User: This antibody Fv is designed against a FeoA family protein from Archaeoglobales. How does it sit?

Target: MSLTPLALMKEGSRGIVASIAGGRGAHRNLEDLGIVAGKEIRVIRNSGGAVLVAVNGTRLVVGRGLAMKVMVDAEQKN

Starting design: VH: EVKLEESGGGLVQPGGSMKLSCAASGFTDKNYFMDWVRQSPEKGLEWVAEILDSNDPNAIHYAESVKGRFTVSRDDSKSSVYLQMNSLRAEDTGIYYCSGSDFDYWGQGTLVTVSA VL: QVVLTQSPGIMSASPGEKVTITCSASSSVILMYWFQQKPGTSPKLWIYSTSNLASGVPARFRGSGSGTSYSLTISRMEAEDAATYYCQQYSRSTATFGGGTKLEIK

The predicted pose of the binder on its target:
Amino acid sequence: MSLTPLALMKEGSRGIVASIAGGRGAHRNLEDLGIVAGKEIRVIRNSGGAVLVAVNGTRLVVGRGLAMKVMVDAEQKN
Amino acid sequence: EVKLEESGGGLVQPGGSMKLSCAASGFTDKNYFMDWVRQSPEKGLEWVAEILDSNDPNAIHYAESVKGRFTVSRDDSKSSVYLQMNSLRAEDTGIYYCSGSDFDYWGQGTLVTVSA
Amino acid sequence: QVVLTQSPGIMSASPGEKVTITCSASSSVILMYWFQQKPGTSPKLWIYSTSNLASGVPARFRGSGSGTSYSLTISRMEAEDAATYYCQQYSRSTATFGGGTKLEIK
Repeated sequence: MSLTPLALMKEGSRGIVASIAGGRGAHRNLEDLGIVAGKEIRVIRNSGGAVLVAVNGTRLVVGRGLAMKVMVDAEQKN
Repeated sequence: EVKLEESGGGLVQPGGSMKLSCAASGFTDKNYFMDWVRQSPEKGLEWVAEILDSNDPNAIHYAESVKGRFTVSRDDSKSSVYLQMNSLRAEDTGIYYCSGSDFDYWGQGTLVTVSA
Repeated sequence: QVVLTQSPGIMSASPGEKVTITCSASSSVILMYWFQQKPGTSPKLWIYSTSNLASGVPARFRGSGSGTSYSLTISRMEAEDAATYYCQQYSRSTATFGGGTKLEIK
């Protein structure tokens, strides 16, 4: 089990959101995007800034600041 | 190695219906978005619809201009995506592309002409 | 729904000139994408995530911007750069394209 901030996940990787690190503003902004604990999230593109992700069947961009606050239990390869 | 090929375009009268197909091959992961994008000389590129998963209605979205008239579907066993177009209007005329993996891959397009 | 407005709609540039194409968003967006299309061909991803060149794109191209204002710049125009350029963004549940900028060589 490995927790990684969403902002640091590699392109093509995926995992389950474990927690949101931050205050009420970060939780509200992420919840408005459908990003909450238990949701699967996949990184489509990551160039070191904002991240393009798939969550709830939707493509959306998460700013780097919010993406650093999303802790993901990343899928491990064998 | 990724190939996309659209088919099914042609001439249709306003109010008519038409179904487009997109044959997709060479993708290594089934978890990629497929999109329909159309193009006309007057409007340029216009996104039409997206689908990630045929079994999840939250994974299917439409442009406002086609909502309620167009239906996208995906059959992974046939490696195909479809666009059912109903109640066609003249403004739906254009070249229809299928595109995959977040617009990394594009087919050649199929022409749809809606003419009175 | 975010509307993207490109400027200019059409322009010409001589070889060696600096070219700037702009894309204005009706509300703030975080990232912008750019596509190149030549007549008779499908669009190609050209610049992704605002400033990253897609594979095979010449280094004379640059993308920049933030908020509601984004641009594609060619430091020195070459004949092969004549094409139509489209900006594109992702918003919740939708993708939208700009109206395009046709760039011609003089």

Reply: All structures and binding effects here are computed predictions rather than measurements, and numbering runs sequentially along each chain. The Fv lies across the target's strands, with heavy-chain Asp35, Glu50 and Asp102 salt-bridging target Arg59. Heavy-chain Phe33 rests against target Ile44, and heavy-chain Asp104 pairs with target Arg45. Light-chain Ile30, Leu31 and Tyr90 cover a hydrophobic patch around target Leu52 and Val61.

User: With heavy-chain Asn31Asp, is binding tightened or loosened?

Reply: Neither, by prediction, so the starting design remains the incumbent, the best so far. Aspartate keeps the backbone hydrogen bond to target Arg42 and adds a salt bridge to target Arg14, which may barely repay the cost of shedding water.

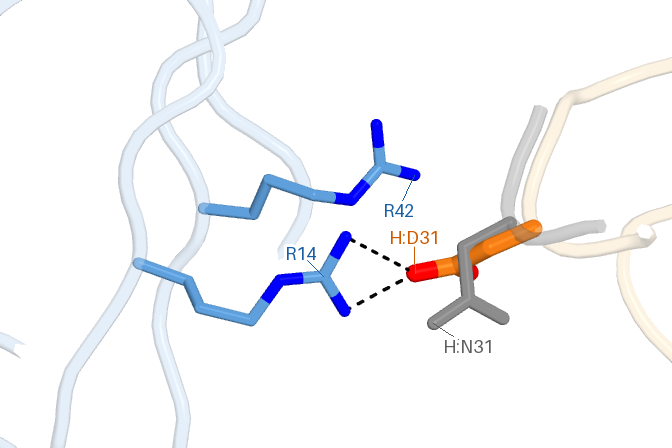
Heavy-chain Asn31Asp near target Arg14 and Arg42, with the old side chain gray, the new orange and the target blue. Throughout, dashed lines are the polar contacts of just the one model drawn; the text follows the consensus of the predictions, so the two can differ.

User: Do heavy-chain Asn31Gln and light-chain Tyr90Phe compromise binding?

Reply: No, they are a predicted improvement and carry forward. Gln31 retains the backbone bond to target Arg42, Phe90 still meets target Leu52 and Arg59, and light-chain Ser93 gains a backbone bond to Arg59. Dropping the hydroxyl may suit the greasy Leu52, but neither substitution is isolated.

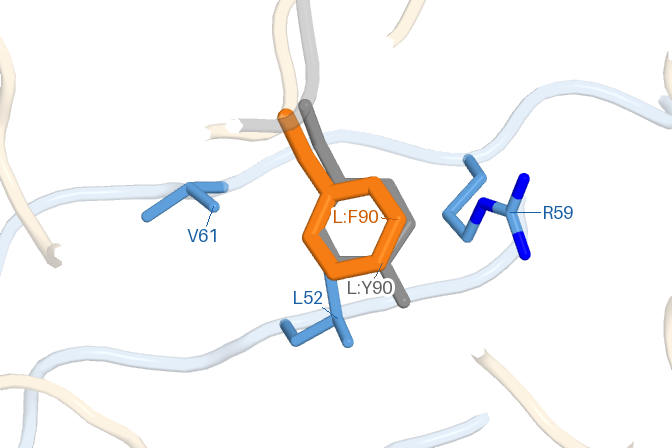
Light-chain Tyr90Phe with target Leu52, Arg59 and Val61.

User: Would light-chain Leu31Phe and Tyr33His tighten or loosen the grip?

Reply: Loosen it greatly in the model, which finds no reliable pose. Leu31 lies against target Ala50 and Val61, and Tyr33 against target Arg45. Phenylalanine could crowd the first site, or histidine cover the second poorly.

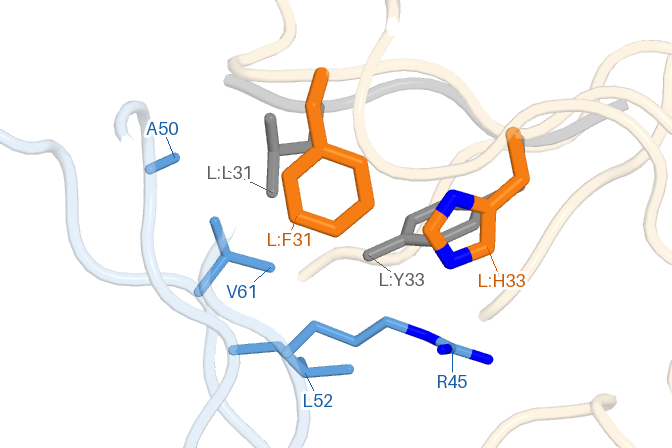
Light-chain Leu31Phe and Tyr33His with target Arg45, Ala50, Leu52 and Val61.

User: With light-chain Ser49Val, is binding tighter or looser?

Reply: Far looser by prediction, with no dependable placement. Serine only grazes target Arg45 and Ser47, so its contacts explain little. A branched, nonpolar side chain may not fit this polar edge.

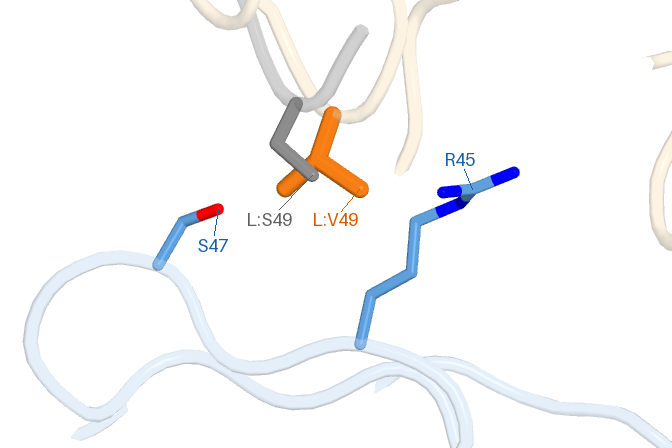
Light-chain Ser49Val, overlaid on the earlier pose, with target Arg45 and Ser47.

User: Do heavy-chain Gln31Asn and Asp102Thr, with light-chain Phe90Tyr and Arg92Leu, compromise binding?

Reply: Yes, predicted binding weakens. Asn31 loses the bond to target Arg42, and Thr102 trades a salt bridge with target Arg59 for a hydrogen bond. Tyr90 keeps the ring's contacts, but Leu92 gives up arginine's bond to the target's Asp32 backbone and its packing against Leu33. Any of these losses could matter.

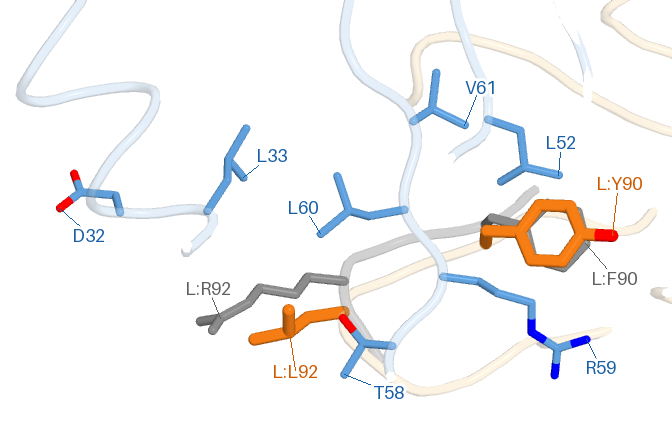
Light-chain Arg92Leu and Phe90Tyr with target Asp32, Leu33, Leu52 and Arg59.

User: Would light-chain Ser93Gly tighten or loosen the grip?

Reply: Tighten it, the model suggests, making this design the incumbent. The backbone bond to target Arg59 persists, while light-chain Asn52 loses its bond to target Ser47. Contacts don't explain the gain; perhaps glycine lets the loop settle with less strain.

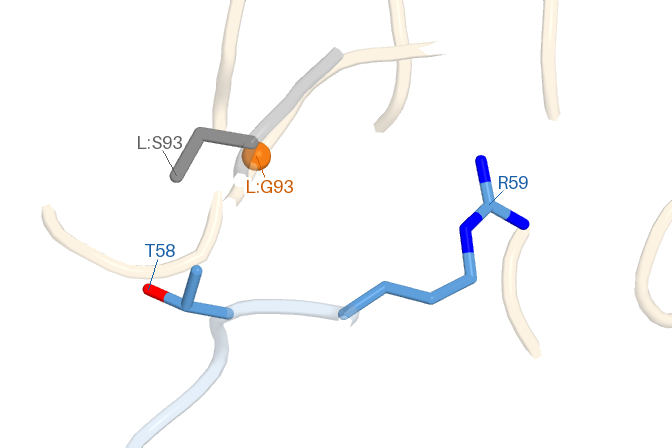
Light-chain Ser93Gly with target Thr58 and Arg59.

User: With heavy-chain Asp56Thr and light-chain Phe90Ser, Ser91Leu and Gly93Leu, how does binding change?

Reply: It is predicted to loosen sharply, without a convincing pose. Asp56 only brushes target Asn56. The light-chain substitutions remove the ring covering target Leu52 and add bulk beside target Arg59, plausibly disrupting that loop's fit.

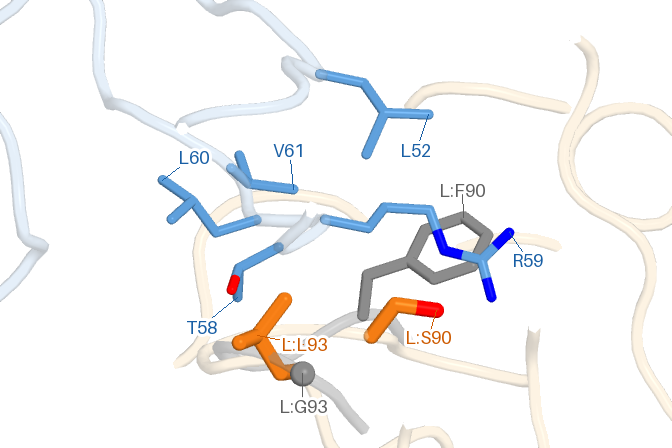
Light-chain Phe90Ser and Gly93Leu, overlaid on the earlier pose, with target Leu52, Thr58 and Arg59.

User: Do heavy-chain Ala59Glu and light-chain Gly93Tyr compromise binding?

Reply: Yes, severely in the prediction, and the pose becomes uncertain. Ala59 sits against target Gly57, and Gly93 bonds backbone to backbone with target Arg59. Such close approaches may leave no room for either large replacement.

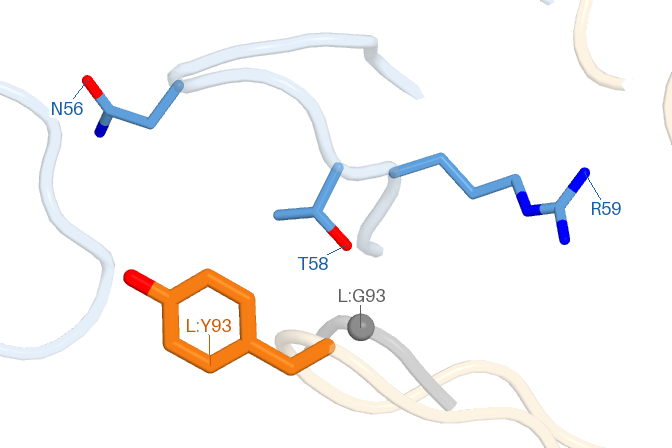
Light-chain Gly93Tyr with target Asn56, Thr58 and Arg59.

User: Would heavy-chain Ser101Arg with light-chain Leu31Glu, Tyr33Pro and Asn52Gln tighten or loosen the grip?

Reply: Loosen it, as modelled. Arg101 gains a backbone bond to target Arg45, but Glu31 barely reaches target Ala50 and Val61, and Pro33 and Gln52 make no lasting contact. Heavy-chain Phe33 and Asp102 also leave target Ile44, and the replacement contacts nearby apparently fail to compensate.

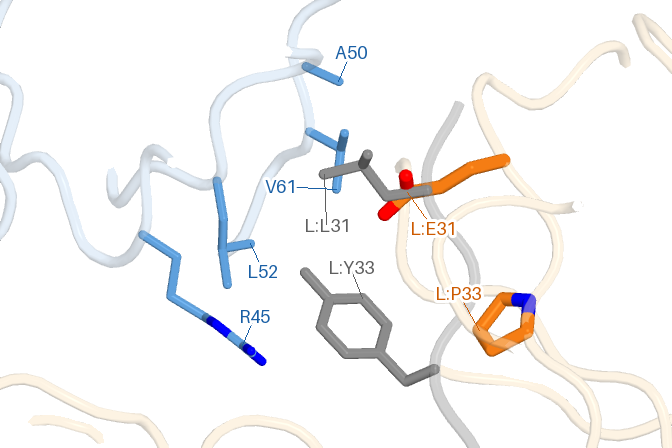
Light-chain Leu31Glu and Tyr33Pro with target Arg45, Ala50, Leu52 and Val61.

User: With heavy-chain Asn58Leu and Asp102Gly plus light-chain Asn52Ala and Phe90Trp, is binding tightened or loosened?

Reply: Much loosened, by prediction, with no trustworthy pose. Both asparagines are peripheral. Gly102 removes a side chain that contacts target Ile44, Leu52 and Arg59, while tryptophan may overfill the space beside Leu52.

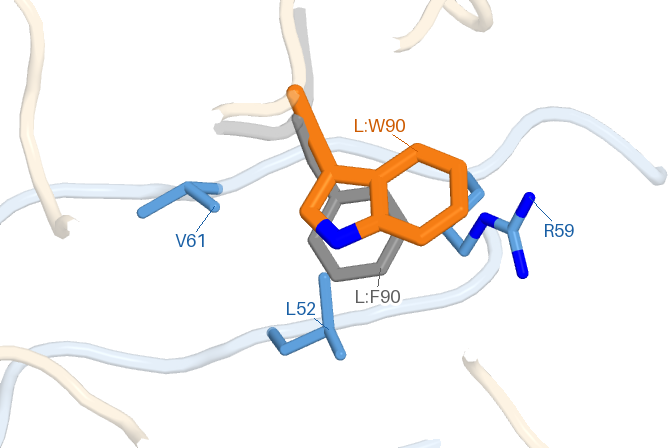
Light-chain Phe90Trp, overlaid on the earlier pose, with target Leu52, Arg59 and Val61.

User: Do heavy-chain Phe33Leu and light-chain Asn52Ser compromise binding?

Reply: Yes, the computed loss is large. Phenylalanine spans target Ile44, Ala54 and Arg59, whereas leucine reaches only Ile44. Ser52 gains a hydrogen bond to target Ser47 as light-chain Ser49 loses one, so the missing ring seems the likelier cause.

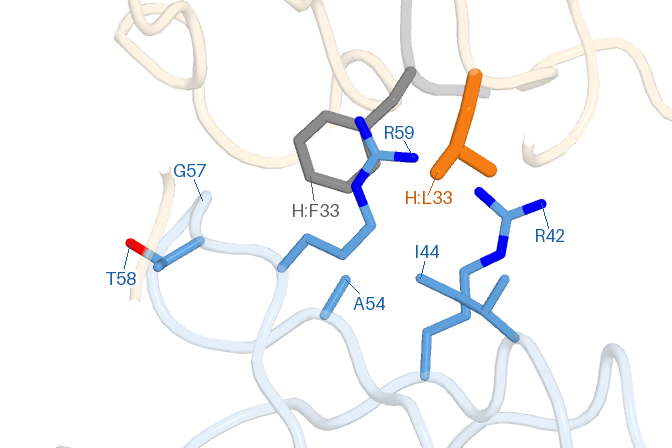
Heavy-chain Phe33Leu with target Ile44, Ala54 and Arg59.

User: Would light-chain Tyr33Ala and Asn52Tyr tighten or loosen the grip?

Reply: Loosen it markedly, the predictions say. Tyr52 now leans on target Ser47, but Ala33 loses tyrosine's light touch on target Arg45 and Leu52. That ring may matter more than its contacts suggest.

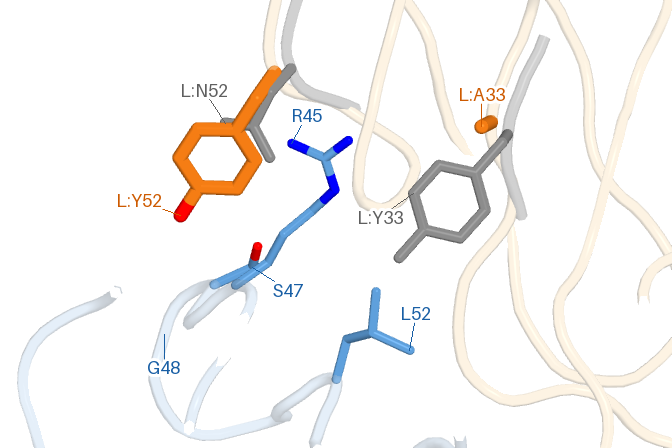
Light-chain Asn52Tyr and Tyr33Ala with target Arg45, Ser47 and Leu52.

User: With heavy-chain Phe33Asp and Asp56Asn plus light-chain Leu31Gly and Phe90Leu, what happens to binding?

Reply: It is predicted to fall steeply, leaving no credible pose. Position 56 is marginal, but the other substitutions shrink the cover over target Ile44, Val61 and Leu52, probably costing hydrophobic burial.

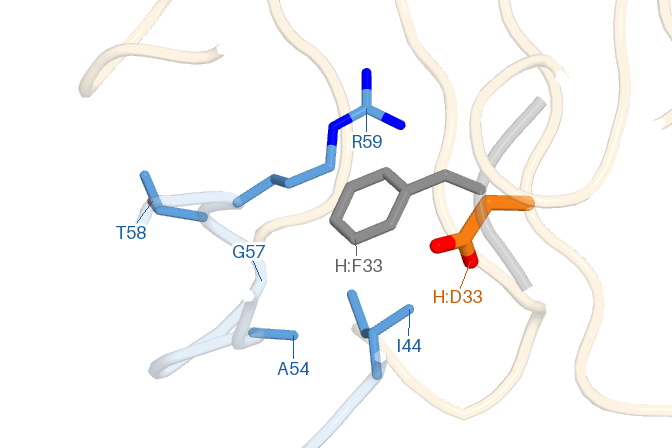
Heavy-chain Phe33Asp, overlaid on the earlier pose, with target Ile44, Ala54 and Arg59.

User: Do heavy-chain Gln31Asp and Asp102Thr, with light-chain Ile30Leu and Leu31Glu, compromise binding?

Reply: No, predicted binding improves, and this design becomes the incumbent. Asp31 salt-bridges target Arg42. Thr102 gives up its salt bridge but hydrogen-bonds to target Arg59, bonds through the backbone with Arg45 and lies against Ile44. Leu30 adds target Val62 to its contacts, Glu31 keeps target Val61, and light-chain Tyr33 settles against Arg45. Thr102 and Glu31 also appear in weaker designs, so the credit stays with the combination.

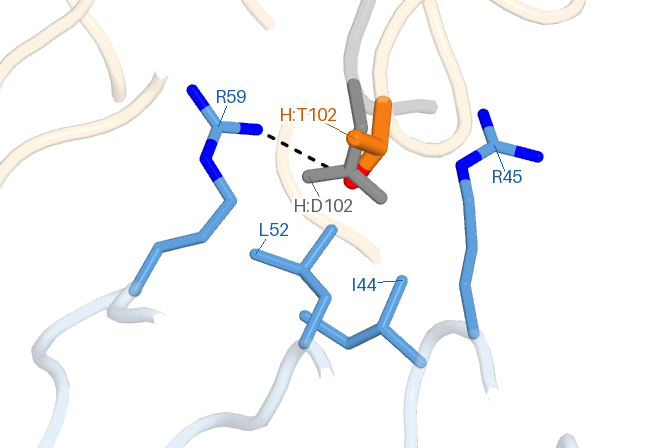
Heavy-chain Asp102Thr with target Ile44, Arg45, Leu52 and Arg59.

User: Would heavy-chain Asp35Arg and Thr102Asp, with light-chain Tyr33Trp and Ser91Val, tighten or loosen the grip?

Reply: Loosen it drastically in the model, with no settled pose. Arg35 replaces a salt-bridge partner of target Arg59 with a like charge, a likely source of repulsion. Trp33 and Val91 add bulk near target Arg45 and Arg59, whereas Asp102 is tolerated in earlier designs.

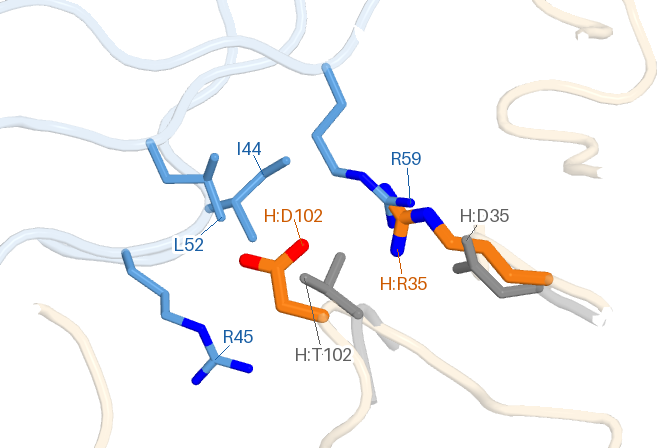
Heavy-chain Thr102Asp and Asp35Arg, overlaid on the earlier pose, with target Ile44, Arg45 and Arg59.

User: With light-chain Ser91Ala, is binding tightened or loosened?

Reply: Loosened, going by the prediction. Both residues scarcely touch target Arg59, yet light-chain Leu30 loses target Gly63, and heavy-chain Phe33 takes over target Gly57 from heavy-chain Ala59. The hydroxyl may help shape the loop.

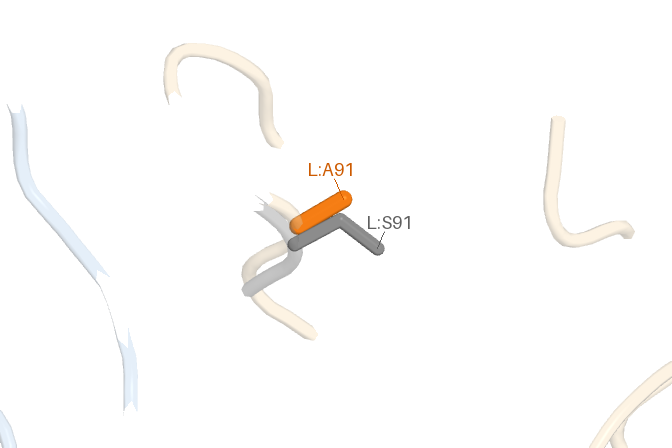
Light-chain Ser91Ala, with no target residue close enough to draw.

User: Does heavy-chain Thr102Ser, with light-chain Tyr33Asn, Ser49Ala and Gly93Asn, compromise binding?

Reply: Yes, heavily, as computed. Ser102 keeps the hydrogen bonds but, lacking threonine's methyl, stops packing against target Ile44 and Arg59. Asn33 barely reaches target Arg45, and Ala49 stays marginal. Asn93 keeps its backbone bond and meets target Thr58, while heavy-chain Ala59 and His61 lose their contacts. Preserved hydrogen bonds seem insufficient without the packing.

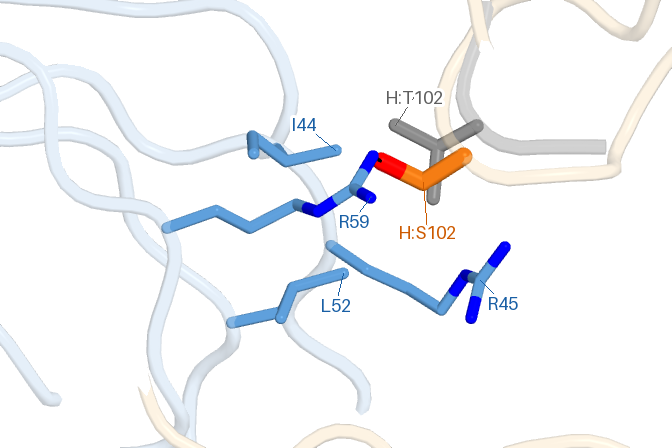
Heavy-chain Thr102Ser with target Ile44, Arg45, Leu52 and Arg59.

User: Would light-chain Tyr33Asp tighten or loosen the grip?

Reply: Loosen it greatly, by prediction. Aspartate might seem a natural partner for target Arg45, but it makes no stable contact. The pose shifts, heavy-chain Thr102 loses target Ile44 and Arg45, and heavy-chain Asp104 loses its salt bridge. The tyrosine ring probably holds Arg45 in place for those partners.

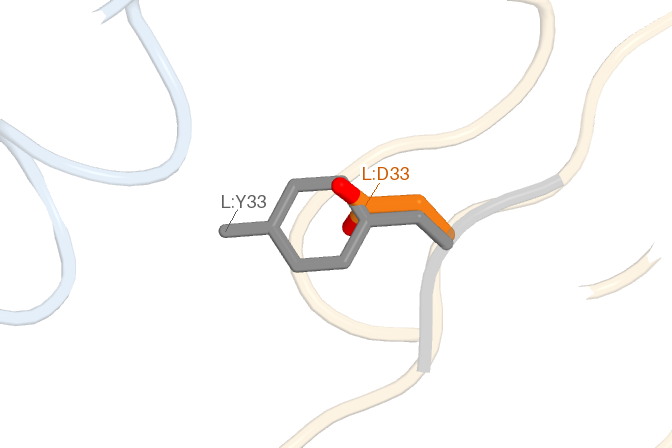
Light-chain Tyr33Asp, with the old binder overlaid on the new pose and no target residue close enough to draw.

User: Which design is best overall?

Reply: The incumbent, which carries heavy-chain Asn31Asp and Asp102Thr with light-chain Ile30Leu, Leu31Glu, Tyr90Phe and Ser93Gly. It is predicted to bind far better than the start, with a confidently modelled interface.

Its sequence: VH: EVKLEESGGGLVQPGGSMKLSCAASGFTDKDYFMDWVRQSPEKGLEWVAEILDSNDPNAIHYAESVKGRFTVSRDDSKSSVYLQMNSLRAEDTGIYYCSGSTFDYWGQGTLVTVSA VL: QVVLTQSPGIMSASPGEKVTITCSASSSVLEMYWFQQKPGTSPKLWIYSTSNLASGVPARFRGSGSGTSYSLTISRMEAEDAATYYCQQFSRGTATFGGGTKLEIK

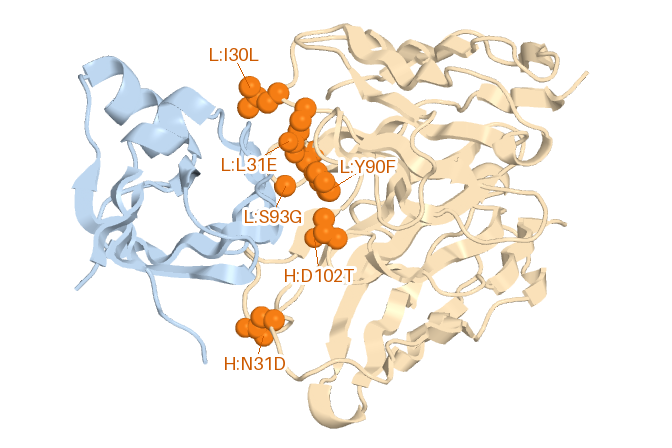
The whole final complex, target pale blue and binder pale orange, with side chains differing from the start as orange spheres.

User: What does this target want from a binder?

Reply: The predictions favor surrounding its arginines with both acids and rings. Target Arg59 takes salt bridges from heavy-chain Asp35 and Glu50, and is flanked by heavy-chain Phe33 and light-chain Phe90, which also cover target Ile44 and Leu52. Target Arg45 takes heavy-chain Asp104 and the ring of light-chain Tyr33, while heavy-chain Thr102 links both arginines with hydrogen bonds and packing. At the edges, the best design sets heavy-chain Asp31 against target Arg42, light-chain Leu30 over target Val61, and light-chain Arg92 against the target's Asp32 backbone.

They also favor small residues at close approaches: serine at light-chain 49 and 91, and glycine at light-chain 93. They argue against shrinking the aromatic side chains, adding bulk at those tight spots or placing positive charge beside target Arg59, though much of that evidence comes from combined substitutions.